An aspartate sits at the edge of a run of leucine and isoleucine side chains on the bacterial flagellar protein FlgN, offering a binder a charge and a greasy surface side by side. FlgN is the target here, and the binder is a helical miniprotein of 81 residues. All structures are computer models, and every effect on binding is predicted from them rather than measured.

Target sequence: MMSTENTDQRSLHVKFFETLEQEVILSQDMLAILNEEQKALVSMDMQALLRLSAIKENRLSRIQSLDALLANLAREISPEASGNTARLAALIPLLNQEDGNKLAQYRKKLTKLREDILKHNLINKHFAADVRTYLDDAISLISNGIAERPMYGHTGLSRKPSLNQPSFISREV

Starting binder: MSEIEKLLKEAKEAVRKMPVVDDEEAEEVIEKLKELAEEAEKEGNEELVKLLNFAIAVLKIMNSRPLKKIKKYWNELFGDD

Co-folded model of the target and the binder:
């Protein structure tokens, strides 16, 4: 009679590799989101940035949940090999050859995806920092436009300064 | 001082904090900008609402806290040392 412990161990390994695959899918999706974020920053597309911000937060939260699940599954597979930190590299030699090779491939792929995510996020932070000075200028233009609304009838002088061409969010006429 | 002039002054102060705010303080500035956007909407200033929402989205991109958590996990799970 097959024991439930063997069935539980196989179910654990299946869930472990399914979690790794979900990490790959979410990480690839995150890279696509970061590319769209960069395009929205360059074009100053507010609606796209707001939409992408919500999607990005959702994906980051799901990746964090999968990381925690993966760490727990790694500890269950081999409590002593994982120690206090759930290092996947320590599991590779403890699995059979096929599963060890599969884990090594996932680890390599996820390491590269992680590096690419960090790189693209840093690029997007630099674009966002540049956009900040543009926002300060735009708010100042709105403030000046309000301050330049004259109250007729006070001095009899109604001449307004000619408005220069604002280059940002002010209305084209 | 009118309500709209006070709102614009507070919005400028909040936006100027964006490049010097560390990750832990970015969320406080984001919440202040959300409050200002709600006040701007009540005043009917759609142009300022759009700018403040854009500033919020930009500041969220500069906020490193969510990615720092994932980076830490990935270093622990996928590191060699």
């Amino acid at each position: 009679m097959m024991s439930t412990e063997n069935t539980d161990q196989r179910s654990l390994h299946v869930k472990f590799f399914e979690t790794l695959e979900q990490e790959v899918i979410l990480s690839q999706d995150m890279l696509a989101i970061l590319n769209e974020e960069q395009k929205a920053l360059v074009s100053m597309d507010m609606q796209a940035l707001l939409r992408l911000s919500a999607i990005k937060e959702n994906r980051l939260s799901r990746i964090q949940s999968l990381d925690a699940l993966l760490a727990n599954l790694a500890r269950e597979i081999s409590p002593e090999a994982s120690g206090n930190t759930a290092r996947l590299a320590a599991l590779i030699p403890l699995l059979n050859q096929e599963d060890g090779n599969k884990l090594a491939q996932y680890r390599k792929k996820l390491t590269k995806l992680r590096e690419d995510i960090l790189k693209h996020n840093l690029i997007n932070k630099h674009f966002a920092a540049d956009v900040r000075t543009y926002l300060d200028d735009a708010i100042s233009l709105i403030s000046n436009g309000i301050a330049e609304r004259p109250m007729y009838g006070h001095t009899g002088l109604s001449r307004k300064p000619s408005l220069n061409q604002p280059s940002f969010i002010s209305r084209e006429v | 001082m009118s309500e709209i002039e006070k709102l614009l002054k507070e919005a400028k102060e909040a936006v100027r904090k964006m490049p010097v705010v560390d990750d832990e303080e970015a969320e406080e500035v984001i919440e202040k900008l959300k409050e200002l956007a709600e006040e701007a909407e009540k005043e009917g200033n759609e142009e300022l609402v759009k700018l403040l929402n854009f500033a919020i989205a930009v500041l969220k991109i500069m906020n490193s806290r969510p990615l720092k958590k994932i980076k830490k996990y990935w270093n622990e799970l996928f590191g060699d040392d």

That aspartate is target D136, and binder helix 1 lies across it. Helix 3 covers target M46, L49 and L135, while helix 4 reaches target D67, L88 and R114. Target residues are always marked as such, and all others belong to the binder. Each design is compared with the current lead, initially the starting binder.

## Design 1: R16->E and A57->S

After these mutations, the binder is predicted to hold FlgN about as tightly as the current lead does. E16 trades a salt bridge with target D136 for a close approach of like charges, and S57 still rests on target L49. The contacts do not explain why the charge reversal is tolerated.

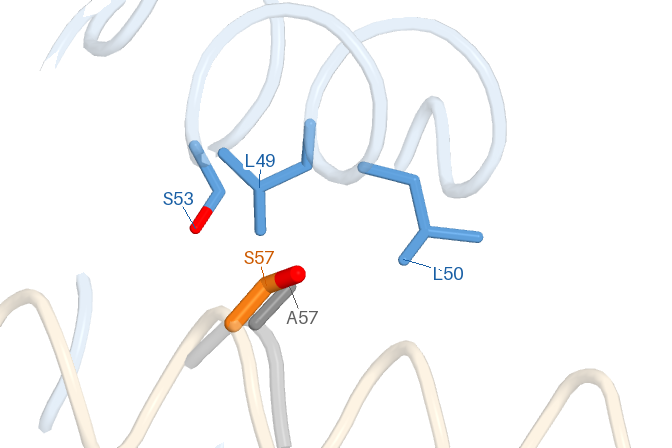
A57->S beside target L49, L50 and S53, with the old side chain gray, the new one orange and target residues blue. Each close-up shows one of several predicted models, with close polar atoms joined by dashes; the text follows the consensus of the predictions, so the two can differ.

## Design 2: F54->N and D81->T

This variant may well bind as tightly as the current lead, by prediction. F54 spans target M44, M46, L49, V131 and L135, whereas the small, polar asparagine keeps only target M46. T81 gives up a salt bridge with target R87. Neither the ring nor the bridge appears essential.

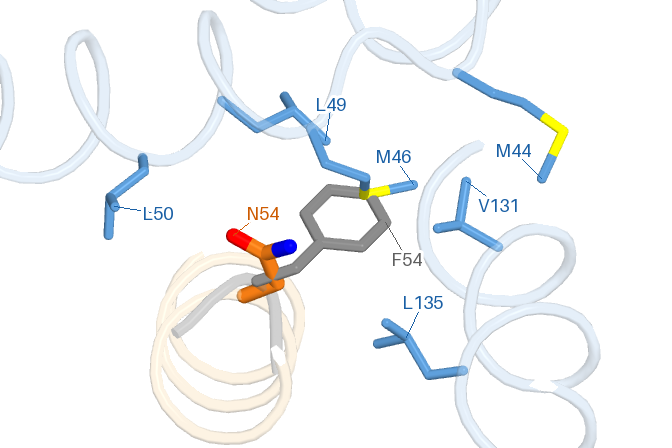
F54->N among target M44, M46, L49, V131 and L135.

## Design 3: F54->L and N75->D

With this pair, predicted affinity is maintained. Leucine keeps the ring's partners except target M44, as suits a smaller hydrophobic substitute. D75 turns a hydrogen bond with target R114 into a salt bridge.

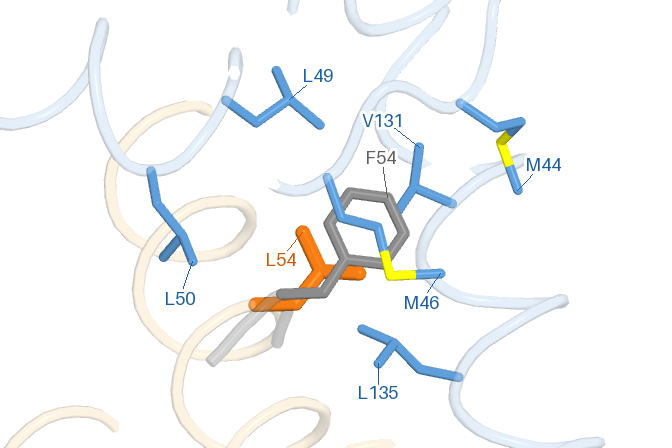
F54->L among target M44, M46, L49, V131 and L135.

## Design 4: V15->L and L51->M

These mutations do not move computed binding. L15 leaves target L135, D136 and I139 for target R132. The flexible M51 retains target A138 and I142 and adds target M46, so contact is mostly redistributed.

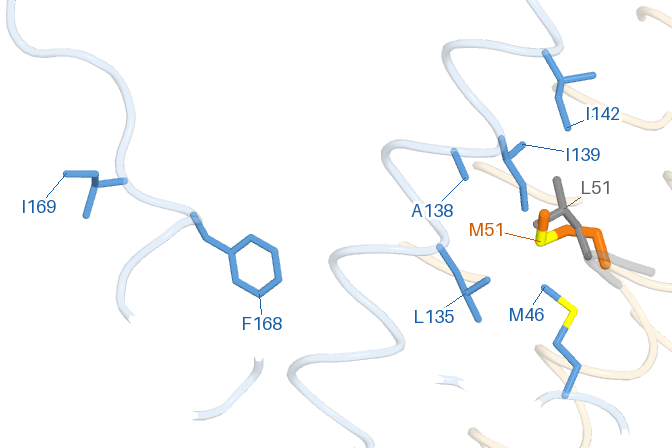
L51->M near target M46, A138 and I142.

## Design 5: L51->W and K71->Y

The pair counts as neutral for predicted binding. Both aromatic residues keep the old contacts, with W51 adding target L135 and Y71 adding target R114. Covering more surface is apparently not enough here.

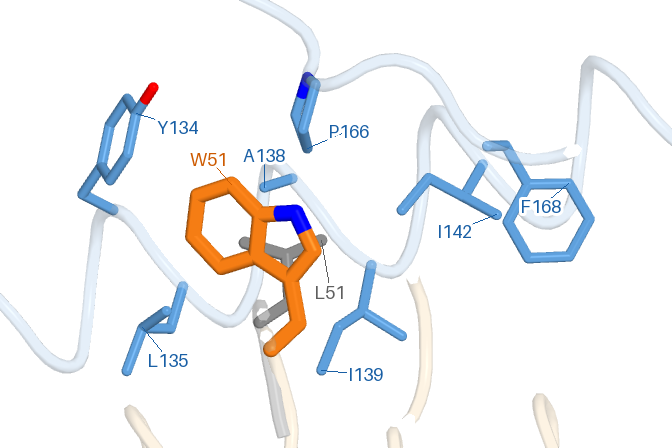
L51->W near target L135, A138 and I142.

## Design 6: I70->L and K71->R

After these mutations, the modelled grip is about that of the current lead. L70 stays on target I63 and Q64 but loses target L60. R71 lies against target L118 as the lysine did, and both changes conserve the original chemistry.

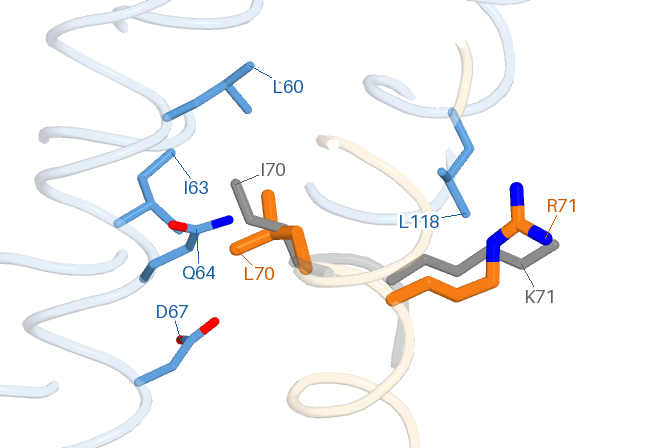
I70->L and K71->R beside target L60, I63, Q64 and L118.

## Design 7: K12->E and L51->E

This variant is expected to bind roughly as tightly as the current lead. E12 exchanges packing on target I139 for a hydrogen bond to target S143. E51 only grazes target A138 and I142, a nonpolar patch ill suited to a carboxylate. New contacts from V58 and M62 to target R132 may compensate.

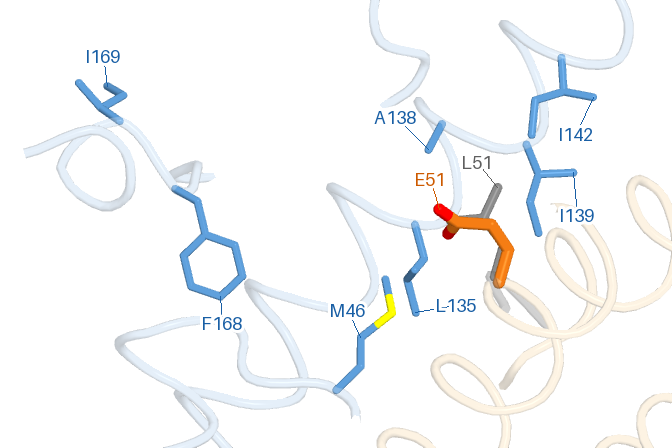
L51->E near target M46, L135, A138 and I142.

## Design 8: K50->I and E76->Q

Computed affinity holds steady with this pair. I50 has less contact with target M46 than the lysine had, and Q76, like the glutamate, merely skirts target A86 and R87. Both positions seem peripheral.

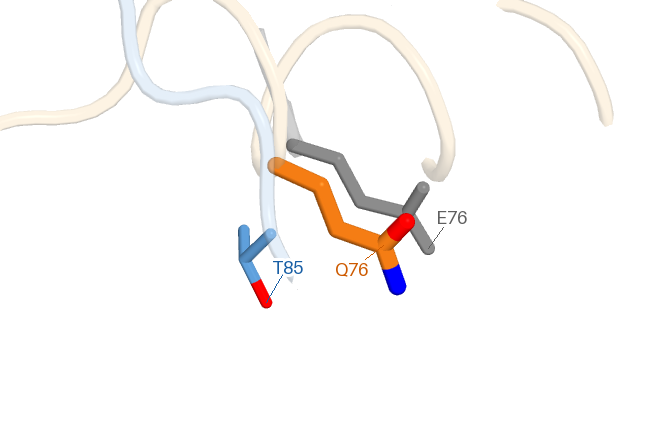
E76->Q beside target T85.

## Design 9: D80->Y

This mutation leaves predicted binding where it was. The tyrosine abandons a salt bridge with target R107 to lean on target R114. N75 gains hydrogen bonds to target T85 while D81 loses its bridge to target R87, so gains and losses may cancel.

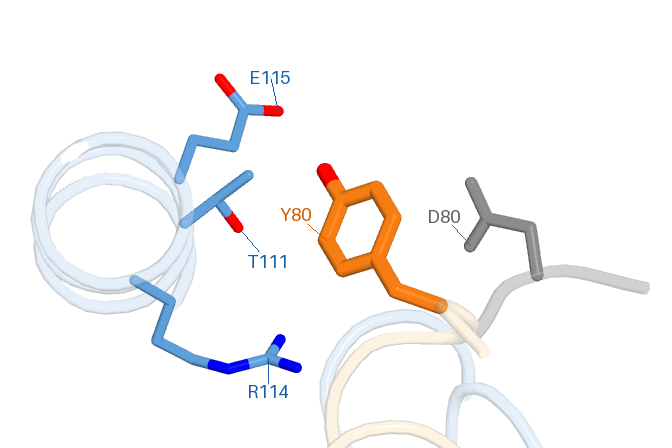
D80->Y near target T111, R114 and E115, with the old binder laid onto the new pose.

## Design 10: L8->M and E47->N

In the models, this pair is neutral for binding. M8 keeps target I142 but loses target S143, and the shorter N47 no longer reaches target I142. The starting binder remains the current lead.

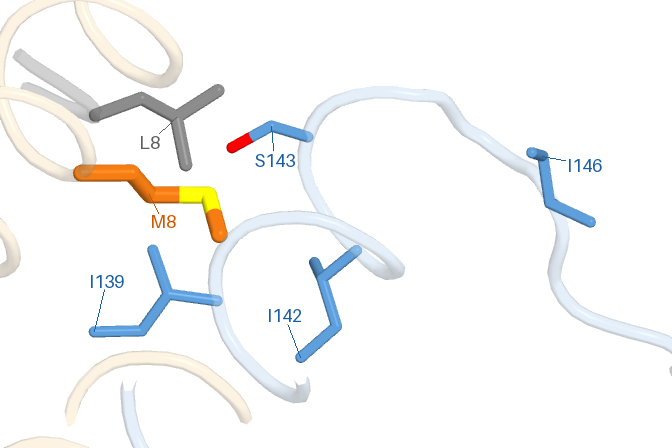
L8->M near target I139, I142, S143 and I146.

## Design 11: I61->V and F78->R

After these mutations, the binder is predicted to hold FlgN more tightly than the current lead does. The smaller V61 keeps target E37 but loses target L41, L49, N124 and A128. R78 gives up the ring's packing on target L88 and L110, gaining a hydrogen bond to target T111 and a backbone-to-backbone bond with target A89.

These polar bonds may outweigh the nearby like charge of target R107, though neither mutation can be credited separately. Both are carried forward.

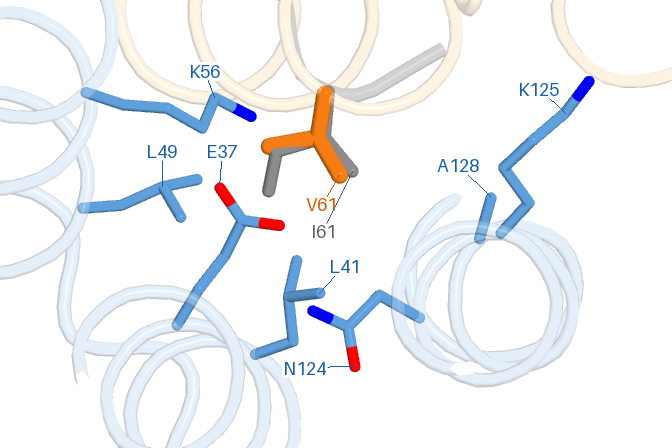
I61->V among target E37, L41, L49, N124 and A128.

## Design 12: N53->Y and F54->M

By prediction, this variant may well match the current lead. Y53 settles onto target M46, which the asparagine only brushed. M54 keeps target M44 and M46 and exchanges target L49, V131 and Y134 for target L135, again suggesting an accommodating patch.

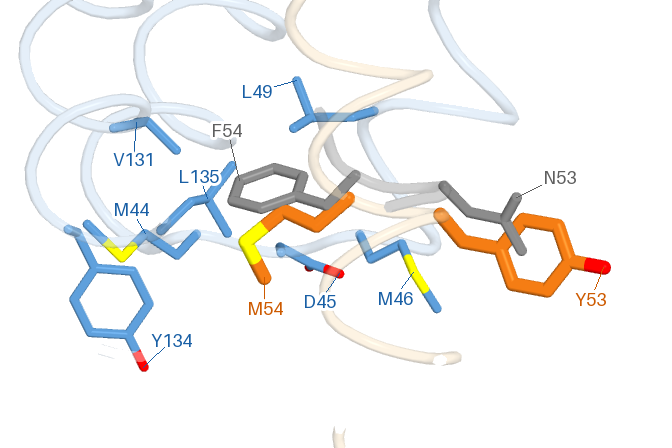
F54->M and N53->Y near target M44, M46, L49 and L135.

## Design 13: P19->V and Y73->W

Predicted affinity is essentially unchanged by this pair. V19 largely withdraws from target R132, and the bulkier W73 leaves target D67 for a glancing touch on target Q64. Neither original contact appears decisive.

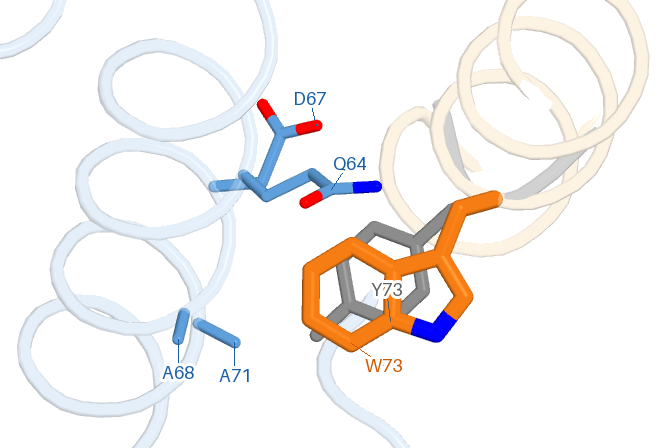
Y73->W near target Q64, D67, A68 and A71.

## Design 14: K12->R and V21->I

These mutations improve computed binding. R12 keeps the lysine's salt bridge with target D136 and its packing on target I139, and now lies against target S140 in place of a hydrogen bond. V15 and R16 also close onto target D136.

Position 21 has no lasting contact before or after. The broad guanidinium group may seat helix 1 better, but its effect is not isolated. Both mutations join the current lead.

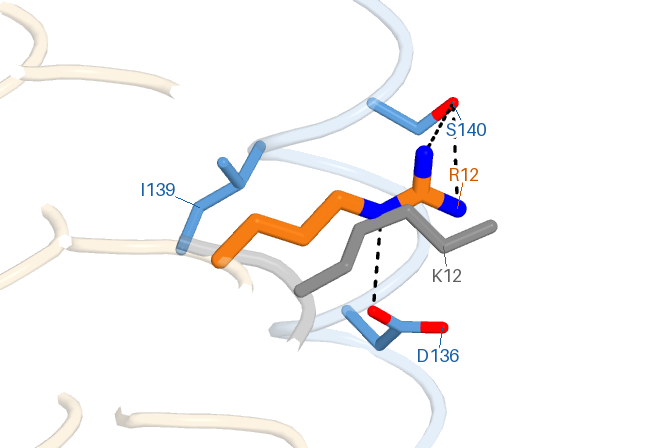
K12->R beside target D136, I139 and S140.

## Design 15: K68->T and D80->E

This pair is a loss for predicted binding and is not kept. The short T68 scarcely reaches target L118, where the lysine's long chain rested. E80 remains marginal to target R107, although D81 gains a salt bridge there. The lost packing is a plausible, unproven cause.

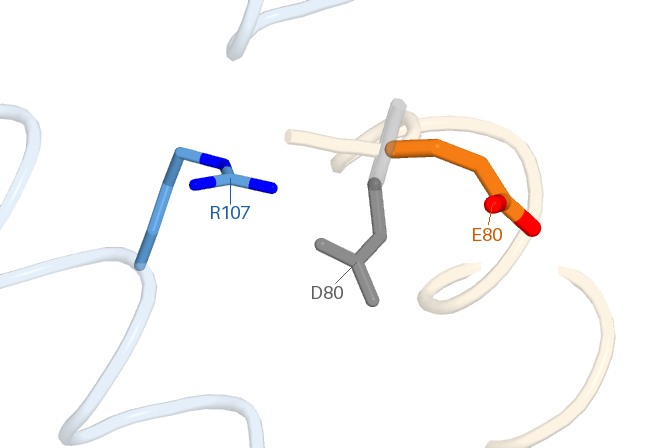
D80->E beside target R107.

## Design 16: L8->K and R78->D

After these mutations, the binder is expected to hold on about as tightly as the current lead. K8 keeps target I142, loses target I146 and adds hydrogen bonds, including one to target N144. D78 loses target T111 but replaces repulsion from target R107 with a salt bridge. The backbone bond to target A89 survives, and may matter more than the sign of the charge.

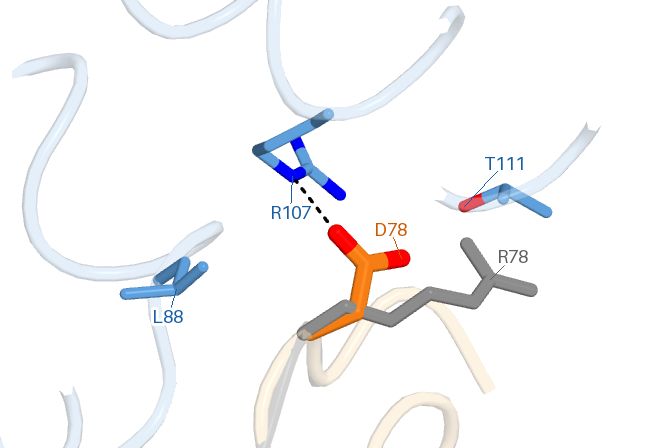
R78->D near target L88, R107 and T111.

## Design 17: A26->K

Taken alone, this mutation is predicted to give tighter binding than the current lead, and it is carried forward. Position 26, in helix 2, has no consistent target contact as alanine or lysine. Elsewhere, A11 gains target I139 and V20 gains target A128 and A129, while helix 3 sheds some packing. The effect is presumably indirect, and the contacts do not reveal its cause.

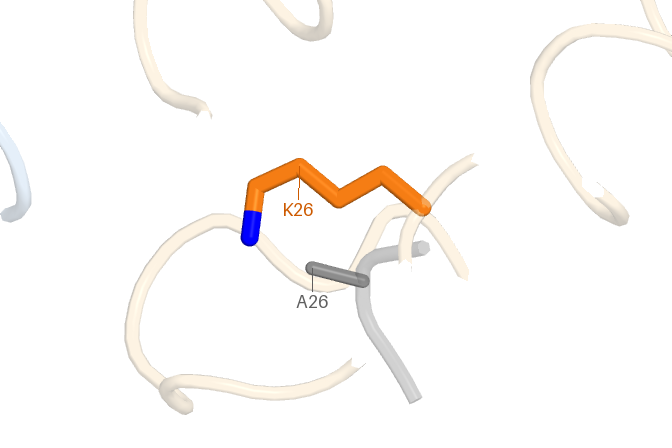
A26->K with the old binder laid onto the new pose and no target residue close enough to draw.

## Design 18: E47->K and V61->E

With this pair, predicted affinity worsens greatly, and the current lead stands. K47 rests on target I142 as the glutamate did. V61, by now nestled against target E37, L49, L52 and S53, gives way to a carboxylate that loses the last three contacts and faces the like charge of target E37. Repulsion and lost packing probably outweigh a new salt bridge with target K56, though K47 may contribute.

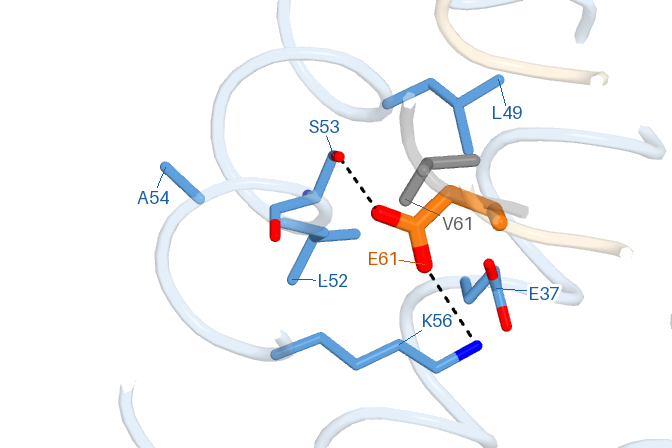
V61->E among target E37, L49, L52, S53 and K56.

## What FlgN wants from a binder

The best overall is design 17, which carries K12->R, V21->I, A26->K, I61->V and F78->R. It is predicted to bind far better than the starting binder, and its interface is modelled with confidence.

Final binder: MSEIEKLLKEAREAVRKMPVIDDEEKEEVIEKLKELAEEAEKEGNEELVKLLNFAIAVLKVMNSRPLKKIKKYWNELRGDD

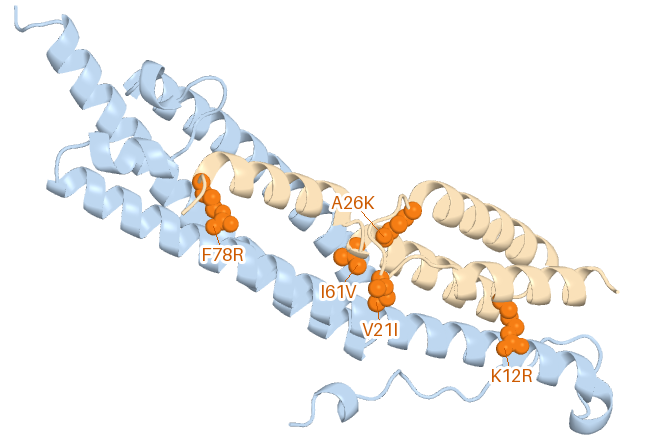
The final complex, with the target pale blue, the binder pale orange and side chains that differ from the start as orange spheres.

The predictions favor an extended nonpolar face with polar bonds at its margins. On helix 1, I4, L8, A11 and V15 follow the ridge from target L135 to target I146, while R12 and R16 pair with target D136, although neither charge appears indispensable. In the final model, V20 and I21 also rest on target A129, and lysine is favored at position 26 despite making no contact.

On helix 3, a small hydrophobic residue suits position 61. L51 and F54 cover nonpolar surface but tolerate varied replacements. On helix 4, I70, W74 and L77 supply hydrophobic packing, the last two untested by mutation. Position 78 accepts arginine or aspartate, each with its backbone bonded to target A89.

The predictions argue against an acid at position 61, next to target E37, and against shortening K68 away from target L118, though each warning comes from a paired mutation. Added aromatic bulk at positions 51, 53, 71, 73 and 80 brings no predicted gain.